Variants of a minibinder against a head decoration protein

The starting design was a 93-residue minibinder that lay against its target, a head decoration protein, mainly through its first strand and its helix. All complexes described here were modeled, and the binding outcomes are predictions drawn from those models rather than measurements.

Target sequence: MTSKETFTHYQPLGNSDPAHTATAPGGLSAKAPAMTPLMLDTSSRKLVAWDGTTDGAAVGILAVAADQTSTTLTFYKSGTFRYEDVLWPEAASDETKKRTAFAGTAISIV

Starting design: GGPSFELSFEDGVERLTLYDENGNELTIPFKDIELMMLDPEKHQIVFELKDGTKRIFPLSPEMSLEEKNQFLANLSYNMVRYKRRIERELAAQ

Co-folded model of the target and the binder:
Amino acid sequence: MTSKETFTHYQPLGNSDPAHTATAPGGLSAKAPAMTPLMLDTSSRKLVAWDGTTDGAAVGILAVAADQTSTTLTFYKSGTFRYEDVLWPEAASDETKKRTAFAGTAISIV
Amino acid sequence: GGPSFELSFEDGVERLTLYDENGNELTIPFKDIELMMLDPEKHQIVFELKDGTKRIFPLSPEMSLEEKNQFLANLSYNMVRYKRRIERELAAQ
Repeated sequence: MTSKETFTHYQPLGNSDPAHTATAPGGLSAKAPAMTPLMLDTSSRKLVAWDGTTDGAAVGILAVAADQTSTTLTFYKSGTFRYEDVLWPEAASDETKKRTAFAGTAISIV
Repeated sequence: GGPSFELSFEDGVERLTLYDENGNELTIPFKDIELMMLDPEKHQIVFELKDGTKRIFPLSPEMSLEEKNQFLANLSYNMVRYKRRIERELAAQ
């Protein structure tokens, strides 16, 4: 199988997708790729990777890869994302928990 | 104007090719990439490779930080979707 797809810079996230990004202080303990779910660390008030187990803690999805030196993170605060496109943490094995992880936020998982 | 990218699958390998506005290109197999990050101060995308080396793709200083972030976010998202699509198509064969 052979495939090619070309993308221009003027096709931002809204190449028909209404997702919105924001920035906030980052507290990552390790490298994280884009599409990593994020939660707020309540003691530092910084965004960290979602642990996969704390119910209702997921607040965003990392839009740009970052690491422990990144003092700010760019993340999706809203939008509709396919379940298979999100990089769920290994600790989150329950599909129903993952599909409802962002309930109450402006993010929908489909 | 501005940068663009191509995602391709050939000979069992997914590849990213970046093009700058001057037609210079950088091609990296997906499997070689550990992390890709924006360095906004140096106006560049830095690819940390799994072998410990780095590849650099310059971005125009004329691009705003918002434009640079959106380009890299779009790149990241489409790479995830492309890899998943290739996996599905191979599984269907």

Binder Pro3, Phe5, Leu7 and Phe9 paired backbone to backbone with target His9, Phe7, Glu5 and Ser3, respectively. Along the binder's helix, Leu72 rested on target Val64, Tyr77 and Val80 met target Met35, and Arg81, Arg84 and Arg88 faced a charged patch formed by target Arg82, Glu84 and Asp85. The end of the helix covered target Met1. Each round was compared with the parent sequence, meaning the best design up to that point.

Round 1. Ser4→His + Leu7→Gln was expected to give a weaker binder and was not kept. Ser4 had only grazed the target, whereas Leu7 had lain against target Phe7. The variant could not be placed reliably. A polar glutamine may suit that aromatic ring poorly, but the changes were not tested separately.

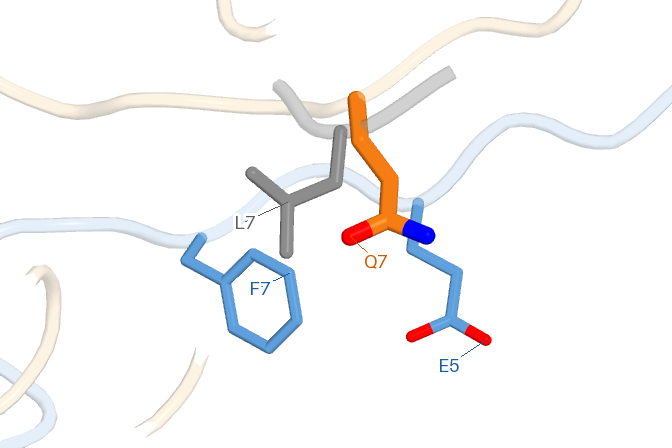
Leu7→Gln on the parent's pose near target Glu5 and Phe7, with the old side chain gray, the new one orange and target residues blue. Throughout, dashed lines are the polar contacts of just the one model drawn; the description keeps to bonds found in a majority of the models.

Round 2. With Phe9→Ile + Ala73→Lys, a weaker binder was expected, and the parent sequence stood. Phe9 had covered target Met1, while Ala73, in the helix, had sat just within reach of target Ala63, Val64 and Tyr76. No dependable pose emerged. Either losing the ring or pushing a charge toward a largely nonpolar surface could have been responsible.

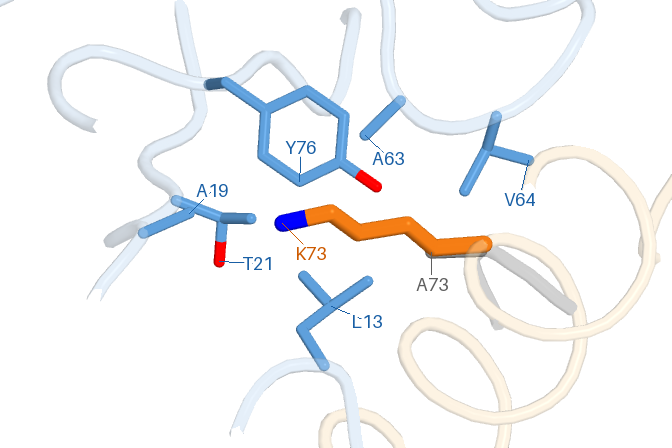
Ala73→Lys on the parent's pose, with target Ala63, Val64 and Tyr76.

Round 3. The Leu7→Ala + Ile86→Val variant was expected to be a weaker binder and was dropped. Both changes shortened nonpolar side chains, which had touched target Phe7 from the strand and target Met1 from the helix, respectively. Reduced hydrophobic contact was a plausible cause, although the new arrangement was uncertain.

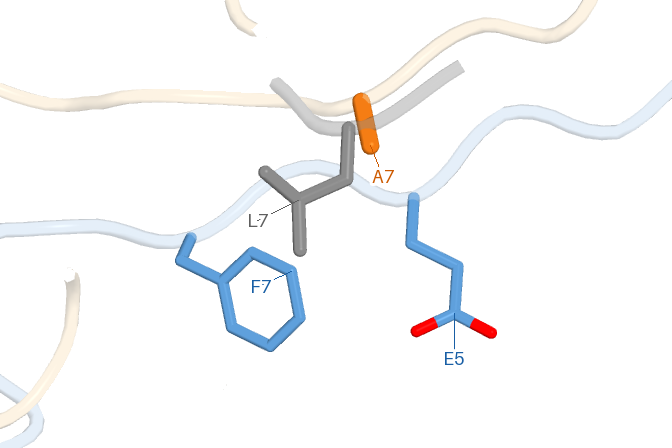
Leu7→Ala on the parent's pose, beside target Glu5 and Phe7.

Round 4. Leu72→Lys + Arg88→Glu made an expected weaker binder, which was set aside. Leu72 had rested on target Val64, and Arg88 had been near the like charge of target Arg82. Glutamate could in principle relieve that repulsion, making the lysine the likelier liability, but the variant had no trustworthy pose to confirm this.

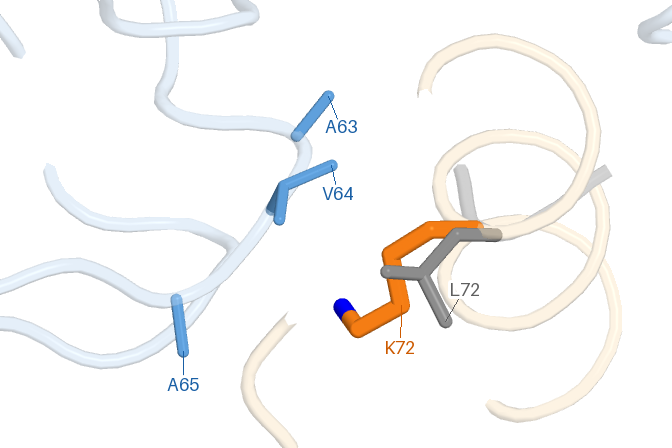
Leu72→Lys beside target Ala63, Val64 and Ala65.

Round 5. After Asn69→Leu + Tyr77→Glu, the design was expected to be a weaker binder, and neither change was retained. Asn69 had brushed target Val64 and Thr74, while Tyr77 had leaned on target Met35 and Phe81. The new contacts were unresolved, though a carboxylate would probably be a poor substitute for a ring against those hydrophobic residues.

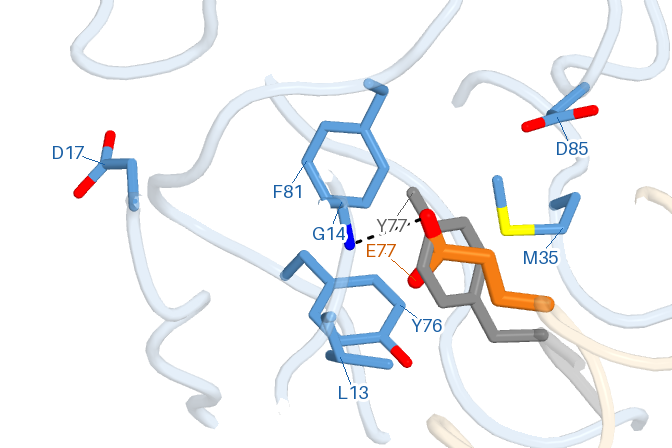
Tyr77→Glu among target residues including Met35, Tyr76 and Phe81.

Round 6. Ala73→Leu alone was expected to yield a weaker binder, so alanine stayed. It had lightly touched target Ala63, Val64 and Tyr76, and with leucine the binder had no well-defined placement. This suggested little room where the helix approached the target, consistent with the lysine variant in round 2.

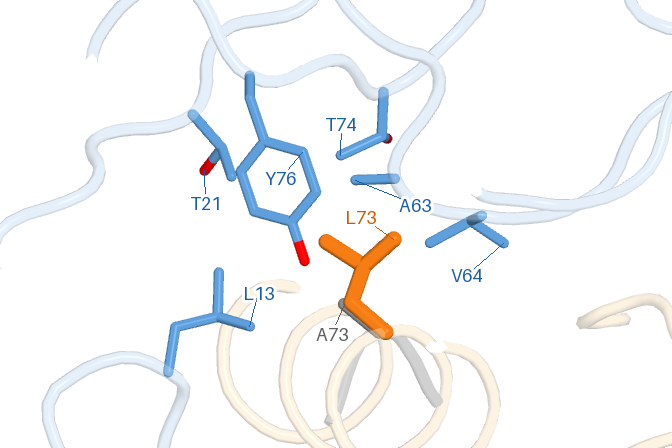
Ala73→Leu on the parent's pose, with target Ala63, Val64 and Tyr76.

Round 7. Arg88→Lys was expected to give a comparable binder and was not adopted. Arginine had sat near target Arg82, whereas lysine made no lasting contact. The positive charge remained, and this position late in the helix appeared indifferent to which basic residue carried it.

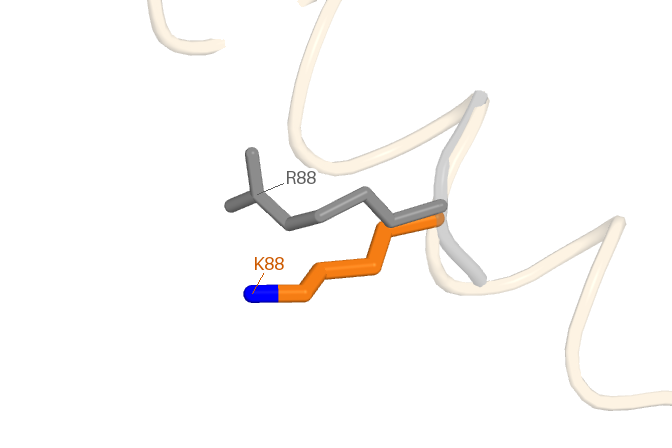
Arg88→Lys, with the parent laid onto the new pose and no target residue close enough to draw.

Round 8. For Phe9→Tyr + Ala73→Leu, the expectation was a weaker binder, and the parent sequence was retained. The ring that had met target Met1 gained a hydroxyl, and leucine again replaced the alanine near target Val64. The complex was poorly defined. Because Ala73→Leu had been unfavorable alone, it could account for the result without any harm from the tyrosine.

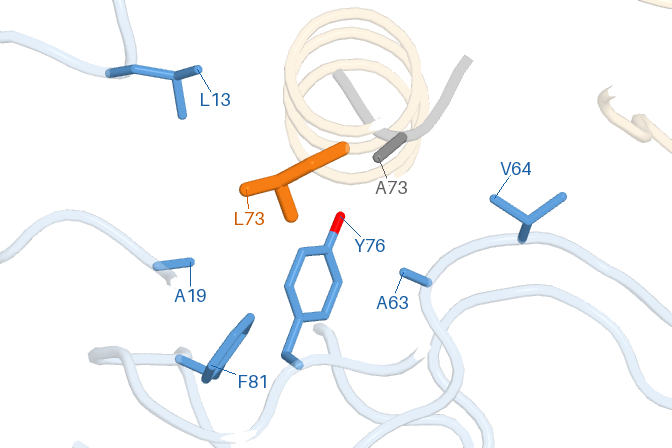
Ala73→Leu among target residues including Ala63, Val64, Tyr76 and Phe81.

Round 9. Leu72→Tyr + Leu90→Phe was expected to produce a weaker binder and was discarded. These helix leucines had contacted target Val64 and Met1, respectively. Larger, more rigid aromatic groups may have fitted less well, but the variant's position was uncertain and neither change could be singled out.

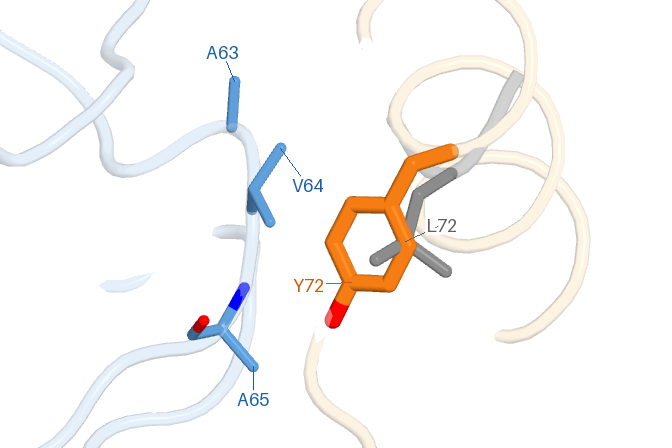
Leu72→Tyr on the parent's pose, beside target Ala63, Val64 and Ala65.

Round 10. Ser8→Val + Tyr82→Arg left the expected binding about the same and was not carried forward. Valine lay against target Lys4 as serine had. Arginine gave up the tyrosine's hydrogen bonding to target Ser3 and its contact with target Glu5. Elsewhere, binder Asn69 reached target Thr74, while the losses included the salt bridge from binder Arg85 to target Glu5. The contacts did not explain why so little changed overall.

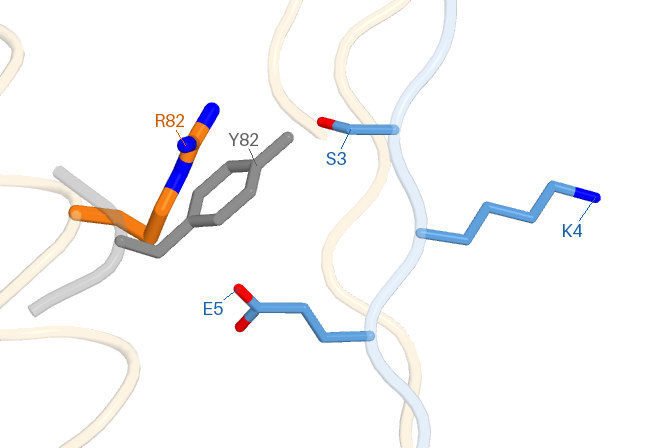
Tyr82→Arg near target Ser3, Lys4 and Glu5.

Round 11. From Asn74→Phe + Ile86→Leu, a binder of similar strength was expected, leaving the parent sequence in place. Asn74 had skimmed target Gln11, whereas phenylalanine settled against target Phe7 and Tyr10. Leu86 held target Met1 more loosely than isoleucine had, and binder Arg88 gained a salt bridge to target Glu84. The gains and the loss may have offset each other.

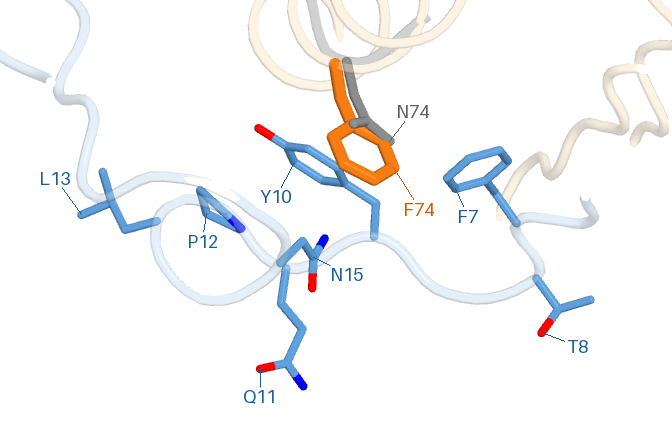
Asn74→Phe with target residues including Phe7, Tyr10 and Gln11.

Round 12. The Ser4→Gly + Glu48→Ser variant was expected to bind about as well as the parent sequence, which was kept. Position 4 remained marginal beside target Phe7 and Thr8, and position 48, in the fifth strand, lost a faint contact with target Lys31. New hydrogen bonds from binder Tyr19 and Asn69 brought no evident advantage.

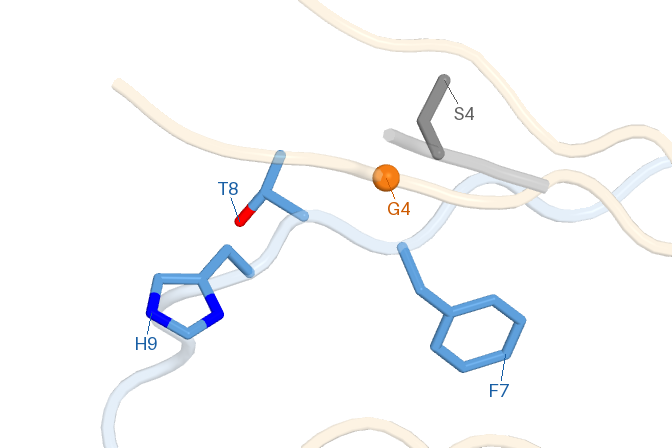
Ser4→Gly beside target Phe7, Thr8 and His9.

Round 13. Leu65→Glu + Arg81→Glu was expected to give a stronger binder and became the parent sequence. Helix position 65 had no persistent target contact before or after. Arg81 had formed a salt bridge with target Asp85 while lying near target Arg82; glutamate removed that repulsion but lost the bridge and sat near the like charge of target Asp85. These contacts did not explain the gain, and neither change could be credited alone.

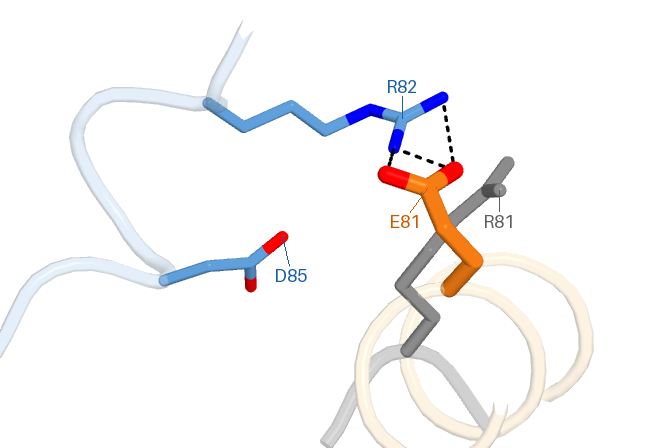
Arg81→Glu near target Arg82 and Asp85.

Round 14. With Met37→Tyr + Tyr77→Arg, a much weaker binder was expected, and both changes were rejected. Met37, in the fourth strand, had touched target Ala65 and Ala66, and the parent's Tyr77 had nestled against target Pro18, Tyr76 and Phe81. No reliable complex was obtained. As in round 5, a charged residue may have been unable to replace that ring, although added bulk at position 37 could also have mattered.

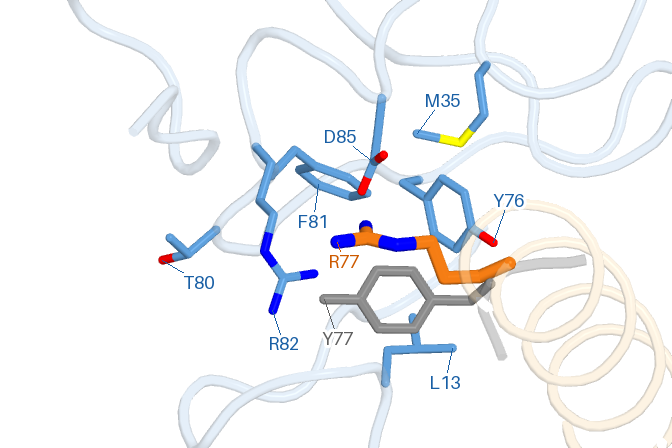
Tyr77→Arg among target residues including Met35, Tyr76 and Phe81.

Round 15. The single change Glu67→Thr was expected to make a weaker binder, so glutamate remained. It had made no steady contact, and threonine only brushed target His9. Binder Pro3 regained its pairing with target His9, while binder Ser76 lost a hydrogen bond to the backbone of target Ala63. The contacts gave no clear explanation, though β-branched threonine is generally less suited to a helix.

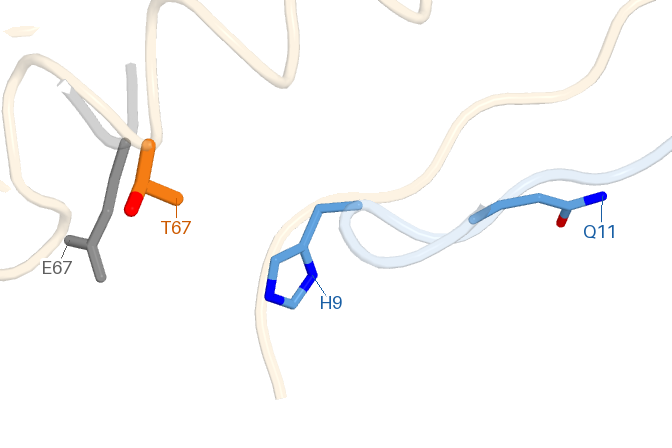
Glu67→Thr near target His9 and Gln11.

Round 16. Met36→Val + Arg84→Asp gave an expected stronger binder, and both changes entered the parent sequence. Position 36, in the fourth strand, stayed at the fringe near target Ala65. Arg84 had lain against target Arg82 and Glu84 and bridged to target Asp85. Aspartate instead formed a salt bridge with target Arg82, despite the nearby target Asp85, and binder Pro3 paired with target His9 again. Better charge matching with target Arg82 may have helped, but it was not isolated.

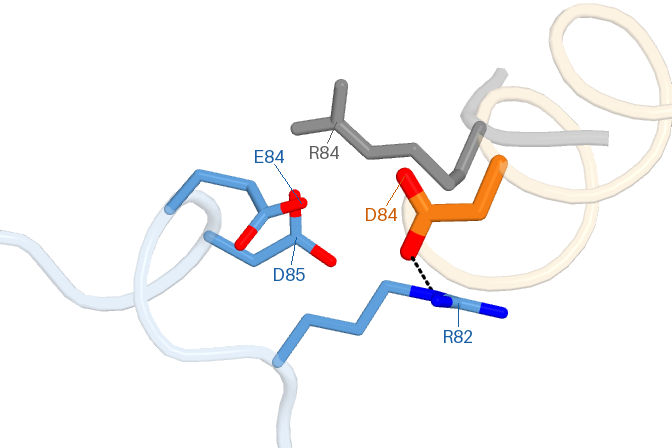
Arg84→Asp with target Arg82, Glu84 and Asp85.

Round 17. Phe5→Met + Leu7→His was expected to give a far weaker binder and was not kept. Both original residues had paired with the target's strand and pressed their side chains against target Phe7. The variant could not be positioned with confidence. Since the replacements could in principle make the same backbone hydrogen bonds, poorer packing around that ring seemed the likelier cause.

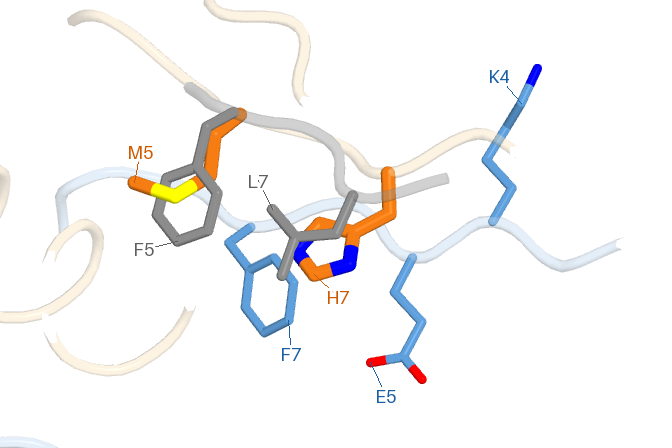
Phe5→Met + Leu7→His on the parent's pose, with target Lys4, Glu5 and Phe7.

Round 18. For Val80→Lys, a much weaker binder was expected, and valine was retained. It had sat against target Met35 and Asp85. Although lysine might have paired with the aspartate, no convincing pose resulted, suggesting that this part of the helix needed a compact nonpolar group against the methionine.

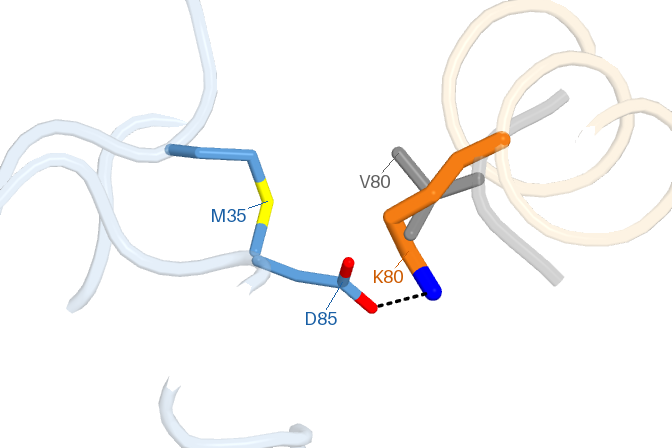
Val80→Lys beside target Met35 and Asp85.

Round 19. Glu81→Arg was expected to give a stronger binder and was adopted. Glutamate had scarcely reached target Thr80. Arginine lay against that residue, hydrogen-bonded to its backbone and formed a salt bridge with target Asp17, a different partner from the one it had at the start. Binder Asn69, Ala73 and Tyr77 also gained contacts, although binder Glu48 and Asp84 lost their salt bridges. The gain in round 13 may therefore have come from Glu65, or the preference at position 81 may have shifted once the neighboring binder Arg84 became aspartate.

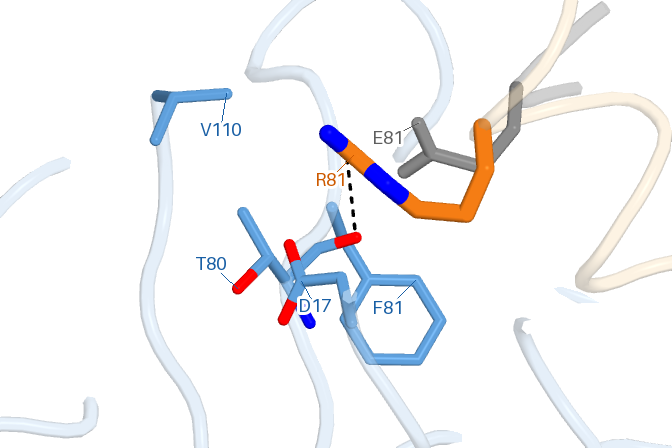
Glu81→Arg with target Asp17, Thr80, Phe81 and Val110.

The best design overall was that of round 19, which was expected to be a far stronger binder than the starting design. It differed from the start by Met36→Val + Leu65→Glu + Arg84→Asp.

Final design: GGPSFELSFEDGVERLTLYDENGNELTIPFKDIELVMLDPEKHQIVFELKDGTKRIFPLSPEMSEEEKNQFLANLSYNMVRYKDRIERELAAQ

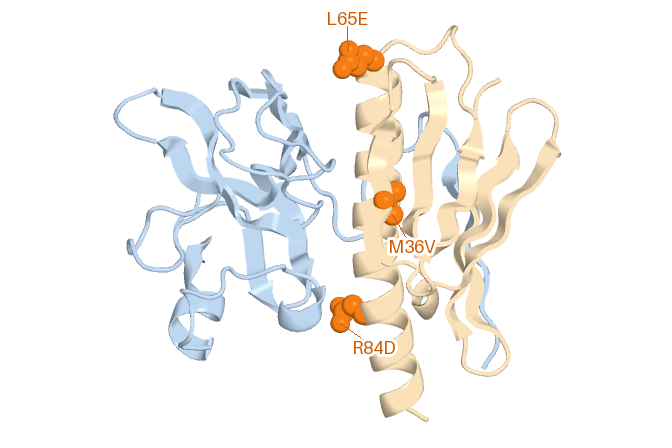
The final complex, with the target pale blue, the binder pale orange and side chains that differ from the start as orange spheres.

Overall, the predictions favored a binder strand paired with the target's N-terminal segment, with hydrophobic Phe5 and Leu7 against target Phe7 and binder Phe9 against target Met1. On the binder's helix they favored leucine at 72 against target Val64, a small residue at 73, tyrosine at 77 among target Pro18, Tyr76 and Phe81, and a compact nonpolar residue at 80 against target Met35. The best predicted arrangement of charges combined binder Arg81 reaching target Asp17, binder Asp84 beside target Arg82, and binder Glu65 outside the contact surface.

The clearest changes to avoid, each unfavorable alone in the predictions, were leucine at 73, threonine at 67 and especially lysine at 80. Evidence from paired changes also argued against small or polar residues at 7, charged residues at 77, and lysine or tyrosine at 72. Binder positions 4, 8, 48, 74 and 82 appeared more forgiving in some combinations, and added contacts alone did not ensure stronger predicted binding.